Researcher: The target is DNA primase from Methylococcaceae, possibly just one domain of it: MADINNVLSRLDRVKRTGEGKWLAPCPAHNDKSPSLAIKEADNGNILIHCFAGCSVHEIVESINLTLADLMPDNPTFKKGSKPPKFNKYELFDRVLFESLILYLAIRQIFNNKPLSNEDLQRVKKAMEVIFDIKREVSR

The starting design is a 71-residue minibinder: MKLSEIKLSKRARKYLEKLEREYGSMNIVDYFLGLIEFYSGGYSYKDFIEFFDDLKNMLEAVEKEAKRKFQ

Folding the sequences together gives this model.
Amino acid sequence: MADINNVLSRLDRVKRTGEGKWLAPCPAHNDKSPSLAIKEADNGNILIHCFAGCSVHEIVESINLTLADLMPDNPTFKKGSKPPKFNKYELFDRVLFESLILYLAIRQIFNNKPLSNEDLQRVKKAMEVIFDIKREVSR
Amino acid sequence: MKLSEIKLSKRARKYLEKLEREYGSMNIVDYFLGLIEFYSGGYSYKDFIEFFDDLKNMLEAVEKEAKRKFQ
């Protein structure tokens, strides 16, 4: 069964490069820099390519998967299927950013400096975004 | 508040312990920044799920420290 999150969770230092696209160090060779491109195609196939020339077979074997794990189960070749609106790794980047906003506000409070009304509104937004994303990914 | 009093994932705890050895005494605000820094370097799905748990526990620790400081 193709599951992009199953593939990504088995890779280190995955970075998003666009909707349905990621880059990571290739697990099939000793890679200091990102050389593995990953894409989730509209038909549900997971496409991978190593710029250093590792075969797809070598890559999936190195993370304990098979080629079948890159292909969707049954009926996902339906035309017109839409990807989710948000890539989960964009959501993680957003959560980390909003958490930094919370950190800055907390740091100011612990330094005995009151938050302005503008700062308070930004903190409220940060909390809302974090909890909304948590609910979305926890479904 | 001591780092040992904050419930954290094994990886995040190890990172923060390393930071504390390097910088000496750290407070709850320092631990929070360190937690965010630890997770900023990786984007595995496991990191994402672990971060929510660690963030919850860190914010609970912040709440406890604030109550102690500002009561």

How does it sit?

Modeller: Its second and third helices cover a largely hydrophobic helical surface. At one end, binder Phe48, Phe51 and Phe52 gather around target Val95. At the other, binder Ile28, Val29 and Val62 meet target Phe110. All structures and outcomes here are computed predictions about the interface, not measurements.

Researcher: What does Phe48Tyr + Phe51Lys do to the binder?

Modeller: It ranks far lower than the start, with no reliable pose. Both phenylalanines originally pack against target Phe92 and Val95. A hydroxyl and a positive charge would probably be costly to bury there.

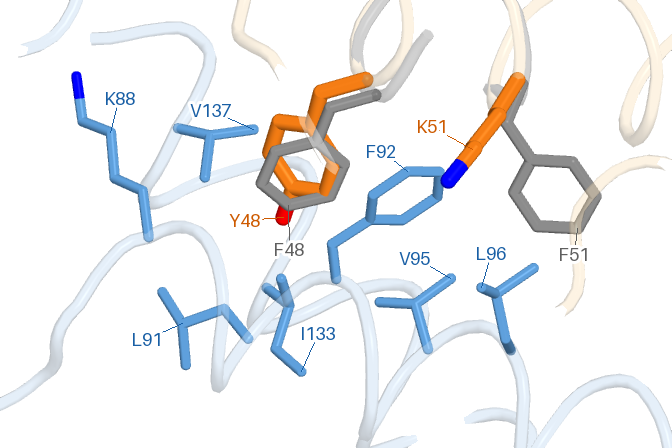
Phe48Tyr + Phe51Lys laid onto the earlier pose near target Phe92 and Val95, with old side chains gray, new ones orange and target residues blue. In every panel, a dashed line is a polar contact in that particular model; some don't hold up in repeat predictions, and the text doesn't count them.

Researcher: And Phe32Ala + Tyr45Thr?

Modeller: The modelled interaction gets weaker, and the binder's placement becomes uncertain. Binder Phe32 lies against target Leu102, Tyr103 and Ile106, and binder Tyr45 against target Lys88. Smaller side chains presumably leave those surfaces uncovered.

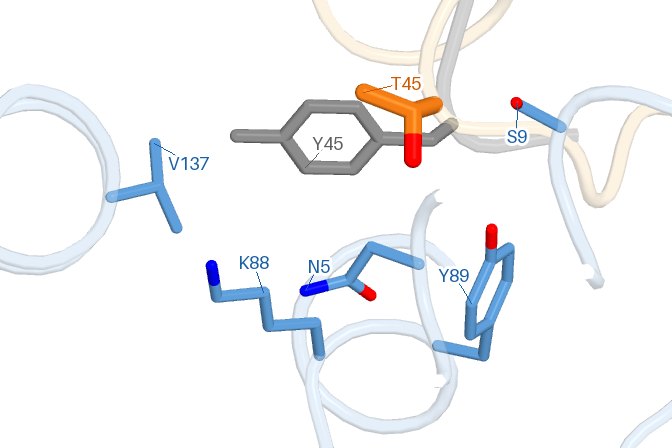
Tyr45Thr laid onto the earlier pose near target Lys88 and Tyr89.

Researcher: How about Ile28Leu + Ile36Phe?

Modeller: That comes out far behind in the prediction, without a dependable pose. Binder Ile28 normally touches target Phe110, and binder Ile36 target Ser99. Both replacements are hydrophobic, so shape may be the issue, perhaps the bulky ring at 36.

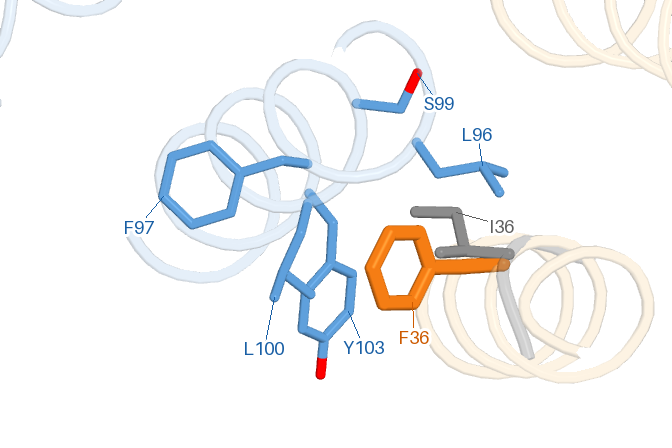
Ile36Phe laid onto the earlier pose near target Ser99 and Leu100.

Researcher: What happens with Val29Ile + Val62Asp?

Modeller: The pair is predicted to weaken binding greatly, and no convincing arrangement emerges. Binder Val29 meets target Tyr103, Arg107 and Phe110, while binder Val62 meets target Ile106 and Phe110. Burying a carboxylate there seems the likelier problem, though the larger isoleucine could also crowd its neighbours.

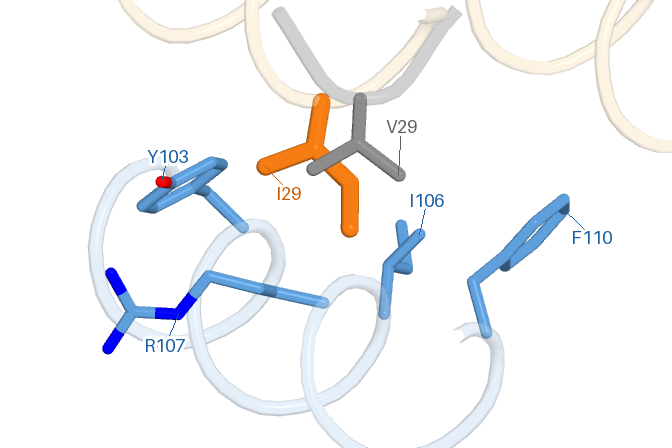
Val29Ile laid onto the earlier pose near target Tyr103, Arg107 and Phe110.

Researcher: And Ile28Lys + Phe70Asn?

Modeller: It ranks much lower, with the pose unresolved. Binder Ile28 and Phe70 cover target Phe110 and Ile109 respectively, and polar replacements probably shield that greasy patch poorly.

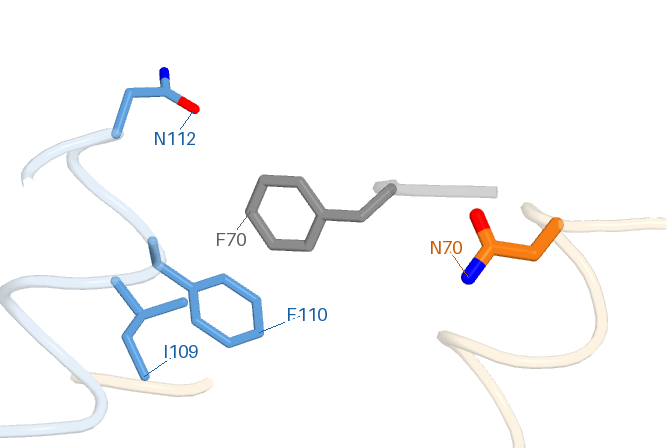
Phe70Asn laid onto the earlier pose near target Ile109 and Phe110.

Researcher: What about Tyr43His + Phe52Leu?

Modeller: This step comes out ahead in the prediction and becomes the best design so far. In the binder's loop, His43 keeps the tyrosine's contact with target Tyr89 but loses its hydrogen bond to Asp93. Binder Leu52 still meets target Val95, Lys134 and Val137, though no longer Ile133.

The pose shifts, and binder Phe51 leaves target Ser99. Binder Ile49 now reaches target Val137, binder Leu59 reaches target Leu102, and binder Asp53 forms a salt bridge with target Lys134. Smaller side chains may let the helices settle better, but neither mutation can take the credit alone.

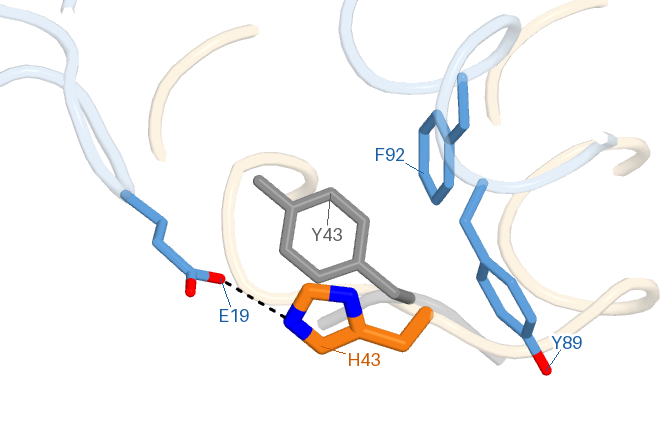
Tyr43His near target Tyr89 and Phe92, with the old binder laid onto the new pose.

Researcher: On that design, what does Val62Ser + Lys69Ile do?

Modeller: The modelled interaction gets much weaker. Binder Ser62 keeps target Ile106 but loses Phe110. Binder Ile69 still touches that ring, but cannot make the lysine's hydrogen bond to its backbone. Binder Phe48 and Leu59 also lose target Ile133 and Met127 respectively. Both nonpolar cover and the polar anchor may matter around Phe110.

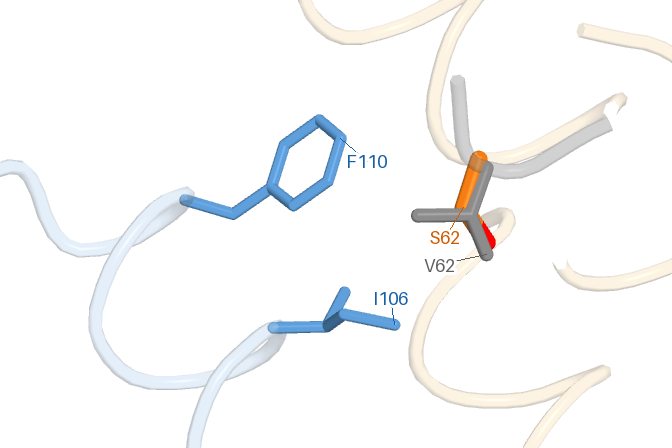
Val62Ser beside target Ile106 and Phe110.

Researcher: How does Tyr15Phe + Phe48Ile fare?

Modeller: It ranks higher, and both mutations carry forward. Binder position 15, in the first helix, has no lasting target contact either way. Binder Ile48 keeps target Leu91, Phe92 and Val137 but gives up Val95 and Ile133, and binder Ile49 slips off target Val137. These contacts don't explain the gain.

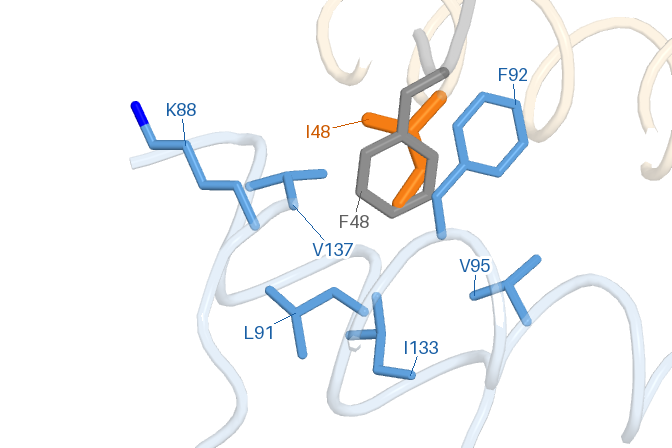
Phe48Ile among target Leu91, Phe92, Val95 and Val137.

Researcher: And Ser40Thr + Leu55Glu?

Modeller: That is predicted to weaken binding sharply, leaving no trustworthy pose. Binder Ser40 only grazes target Leu96, whereas binder Leu55 packs against target Ile130. A charge facing that isoleucine is the more plausible cause.

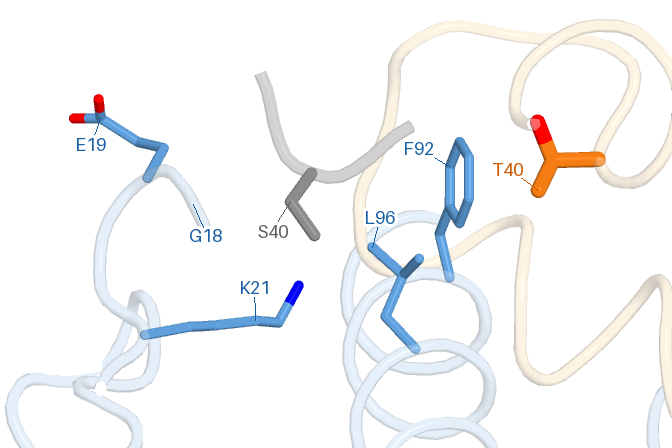
Ser40Thr laid onto the earlier pose near target Phe92 and Leu96.

Researcher: What about Glu37Leu + Tyr39Val?

Modeller: It falls behind in the prediction. Neither residue at binder position 37 holds a steady contact, and Val39 loses the tyrosine's packing on target Phe92. A new contact between binder Tyr23 and target Phe51 apparently fails to make up for that aromatic pairing.

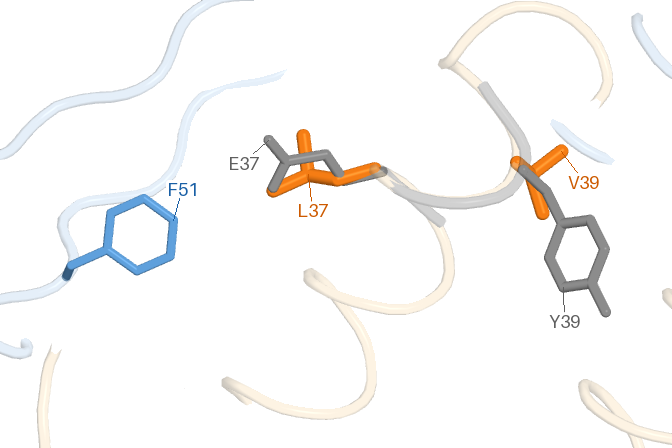
Glu37Leu + Tyr39Val with target Phe51, the old binder laid onto the new pose.

Researcher: And Glu37Gln + Asp47Glu?

Modeller: The design ranks far lower. Binder position 37 stays clear of the target, while the longer Glu47 only brushes target Phe92, against which the aspartate packs. That small difference hardly explains so large a drop.

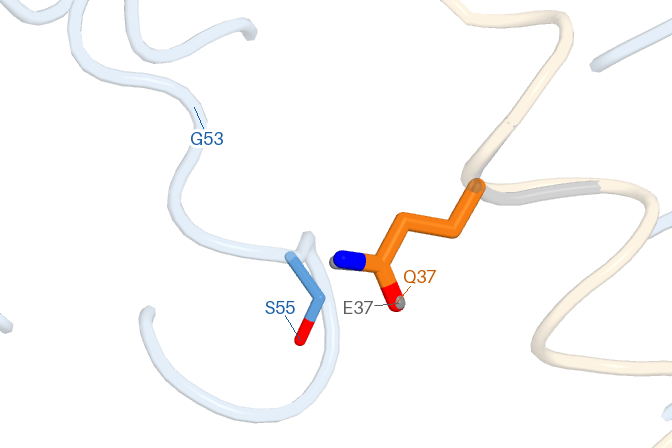
Glu37Gln near target Gly53 and Ser55, with the old binder laid onto the new pose.

Researcher: What does Asp47Asn + Glu65Arg do?

Modeller: The modelled interaction becomes far weaker, and the docking is uncertain. Binder Asp47 and Glu65 rest against target Phe92 and Phe110 respectively. One negative charge is removed and the other reversed, which might upset the electrostatics, but the old contacts don't settle it.

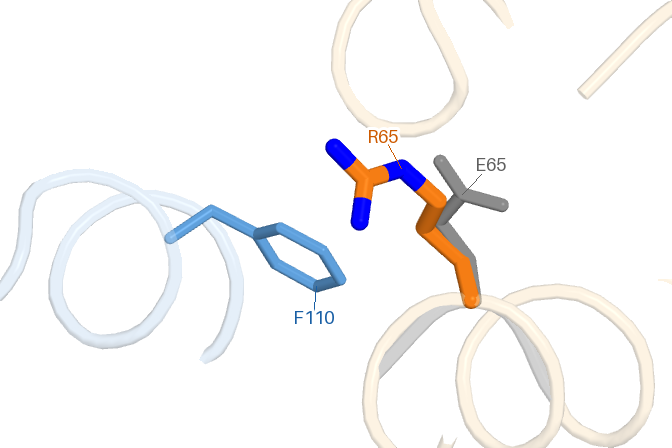
Glu65Arg laid onto the earlier pose beside target Phe110.

Researcher: How about Glu37Met + Asn57Gly?

Modeller: It comes out well behind in the prediction. Neither original residue steadily touches the target. Afterwards, binder Met37 skims target Leu47 and Gly57 remains out of contact, but the pose shifts and binder Ala66 loses target Phe110. Glycine tends to destabilize helices, so it may loosen the third one.

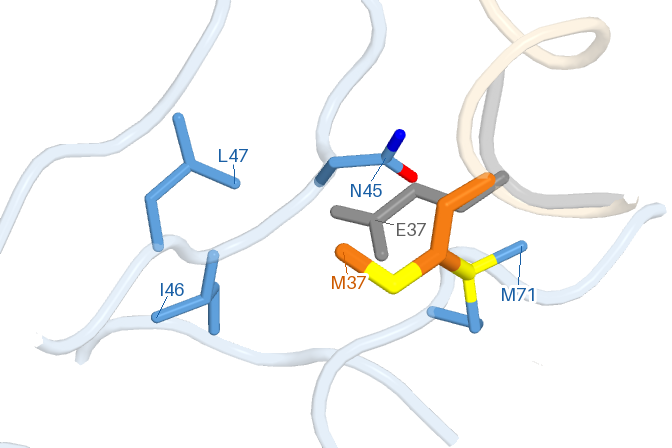
Glu37Met near target Ile46 and Leu47, with the old binder laid onto the new pose.

Researcher: And Ile36Leu + Leu55Ser?

Modeller: That ranks much lower, with no settled pose. In the best design so far, binder Ile36 fits against target Ser99 and Leu100, and binder Leu55 against target Ile130. Leucine branches differently from isoleucine and serine is small and polar, so either could spoil the central packing.

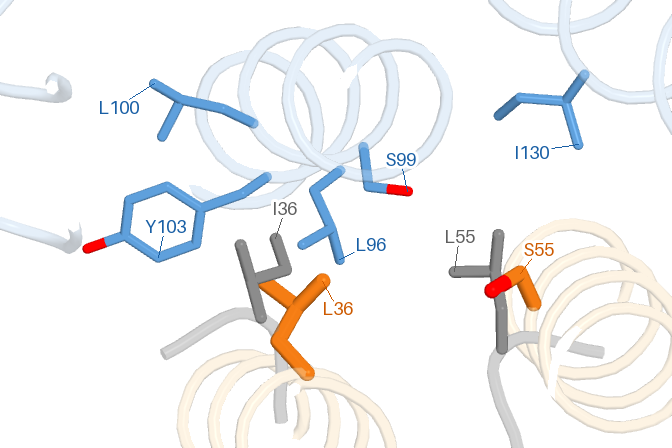
Ile36Leu + Leu55Ser near target Ser99, Leu100 and Ile130.

Researcher: What happens with Ile48Phe + Lys56Asp?

Modeller: The pair is predicted to strengthen binding, giving a new best design so far. The restored binder Phe48 regains target Val95 while keeping Leu91, Phe92 and Val137. Binder Lys56 only just reaches target Lys134, a like charge, whereas Asp56 forms a salt bridge with it. Turning a likely repulsion into attraction probably helps. Position 48 has improved in both directions, each time with a partner mutation, so its own preference is unclear.

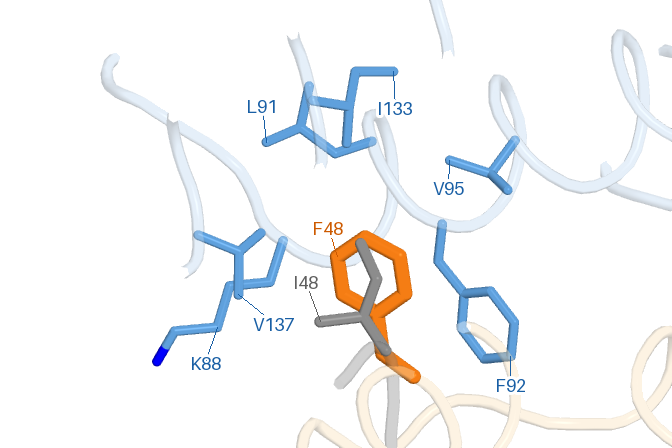
Ile48Phe among target Leu91, Phe92, Val95 and Val137.

Researcher: From there, what about Leu55Trp + Asp56Ala?

Modeller: The modelled interaction weakens greatly. Binder Trp55 meets target Ser99 and Leu102 instead of Ile130, and binder Ala56 loses the salt bridge to target Lys134. The ring may be too large for leucine's place, though the missing charge could matter as much.

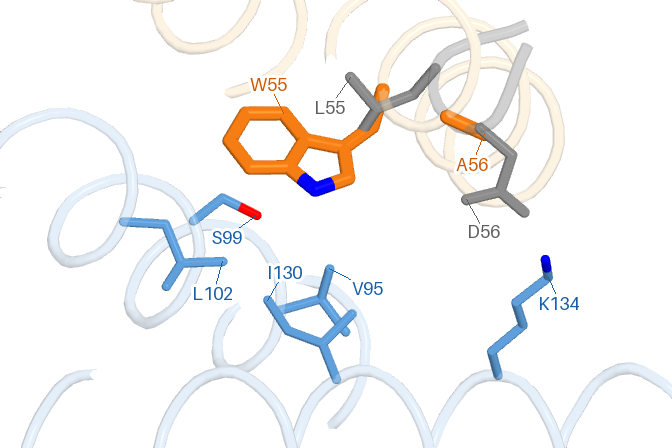
Leu55Trp + Asp56Ala near target Ser99, Leu102, Ile130 and Lys134.

Researcher: And Phe51Ile + Phe70Leu?

Modeller: It lands far behind in the prediction. Binder Ile51 keeps target Phe92 but loses Val95 and Leu96, while binder Leu70 lets go of target Ile109 and Phe110. Elsewhere, binder His43 and Ile49 gain contacts as Ile36, Tyr45 and Asp47 lose some. The aromatic rings seem to provide reach that smaller hydrophobic groups lack.

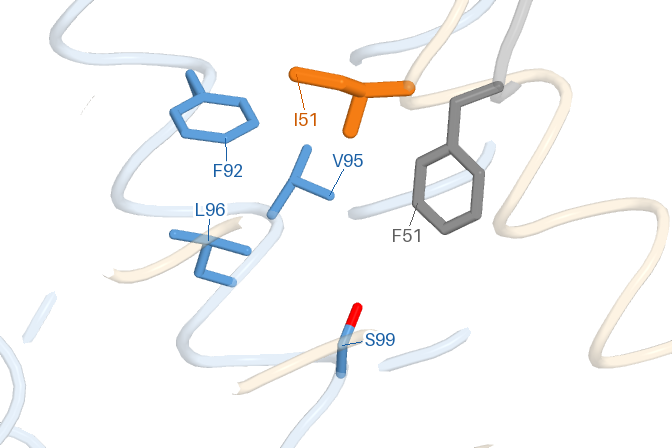
Phe51Ile beside target Phe92, Val95 and Leu96.

Researcher: How does Glu37Phe + Ile49Thr fare?

Modeller: It ranks lower. Binder Glu37 by now forms a salt bridge with target Lys15, which Phe37 trades for packing against target Lys39. Binder Thr49 loses a faint touch on target Val137, and binder Ile36 loses target Leu100. The lost charge pair may contribute.

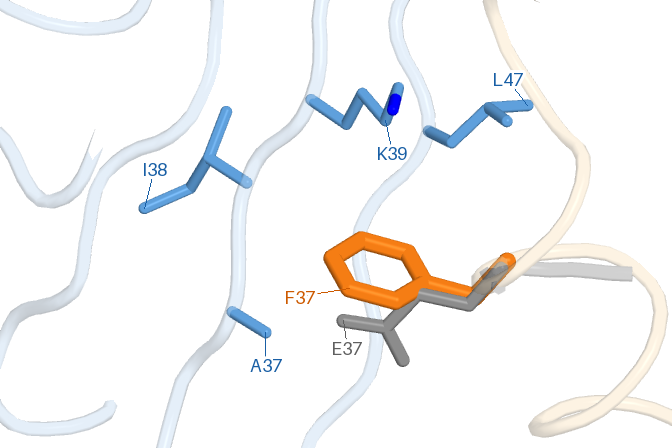
Glu37Phe near target Lys39 and Leu47, with the old binder laid onto the new pose.

Researcher: Which design is best overall?

Modeller: The one carrying Tyr15Phe + Tyr43His + Phe52Leu + Lys56Asp, with Phe48 restored. It ranks far higher than the start, and its interface is confidently predicted: MKLSEIKLSKRARKFLEKLEREYGSMNIVDYFLGLIEFYSGGHSYKDFIEFLDDLDNMLEAVEKEAKRKFQ

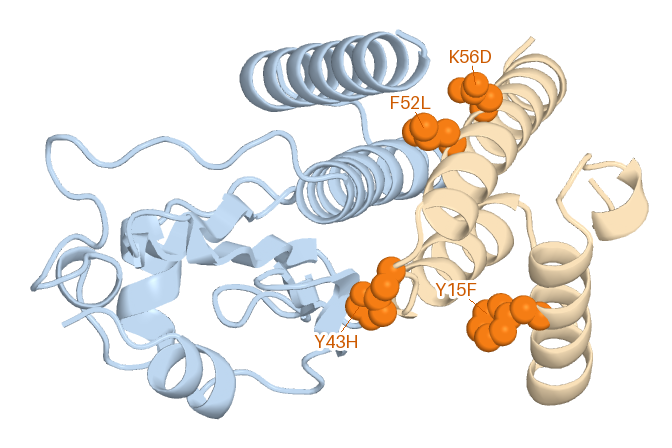
The whole final complex, with the target pale blue, the binder pale orange and side chains that differ from the start as orange spheres.

Researcher: So what does this target want from a binder?

Modeller: The predictions favor continuous, closely fitted hydrophobic cover, though paired mutations leave individual roles as inferences. Around target Phe92 and Val95, that means aromatics at binder 39 and 51, phenylalanine or isoleucine at 48 and leucine at 52, with histidine at 43 beside target Tyr89. In the middle, binder Phe32, Ile36 and Leu55 cover target Tyr103, Leu100 and Ile130 respectively. Around target Phe110, they favor aliphatic residues at binder 28, 29 and 62, phenylalanine at 70, and Lys69 bonding to the target's backbone.

At the edges, they favor acidic residues at binder 56 and 37, facing target Lys134 and Lys15, along with keeping binder Asp47 and Glu65. They argue against polar or charged groups at the hydrophobic positions, shrinking the rings at 32, 39, 51 and 70, extra bulk at 36 or 55, and glycine within the third helix.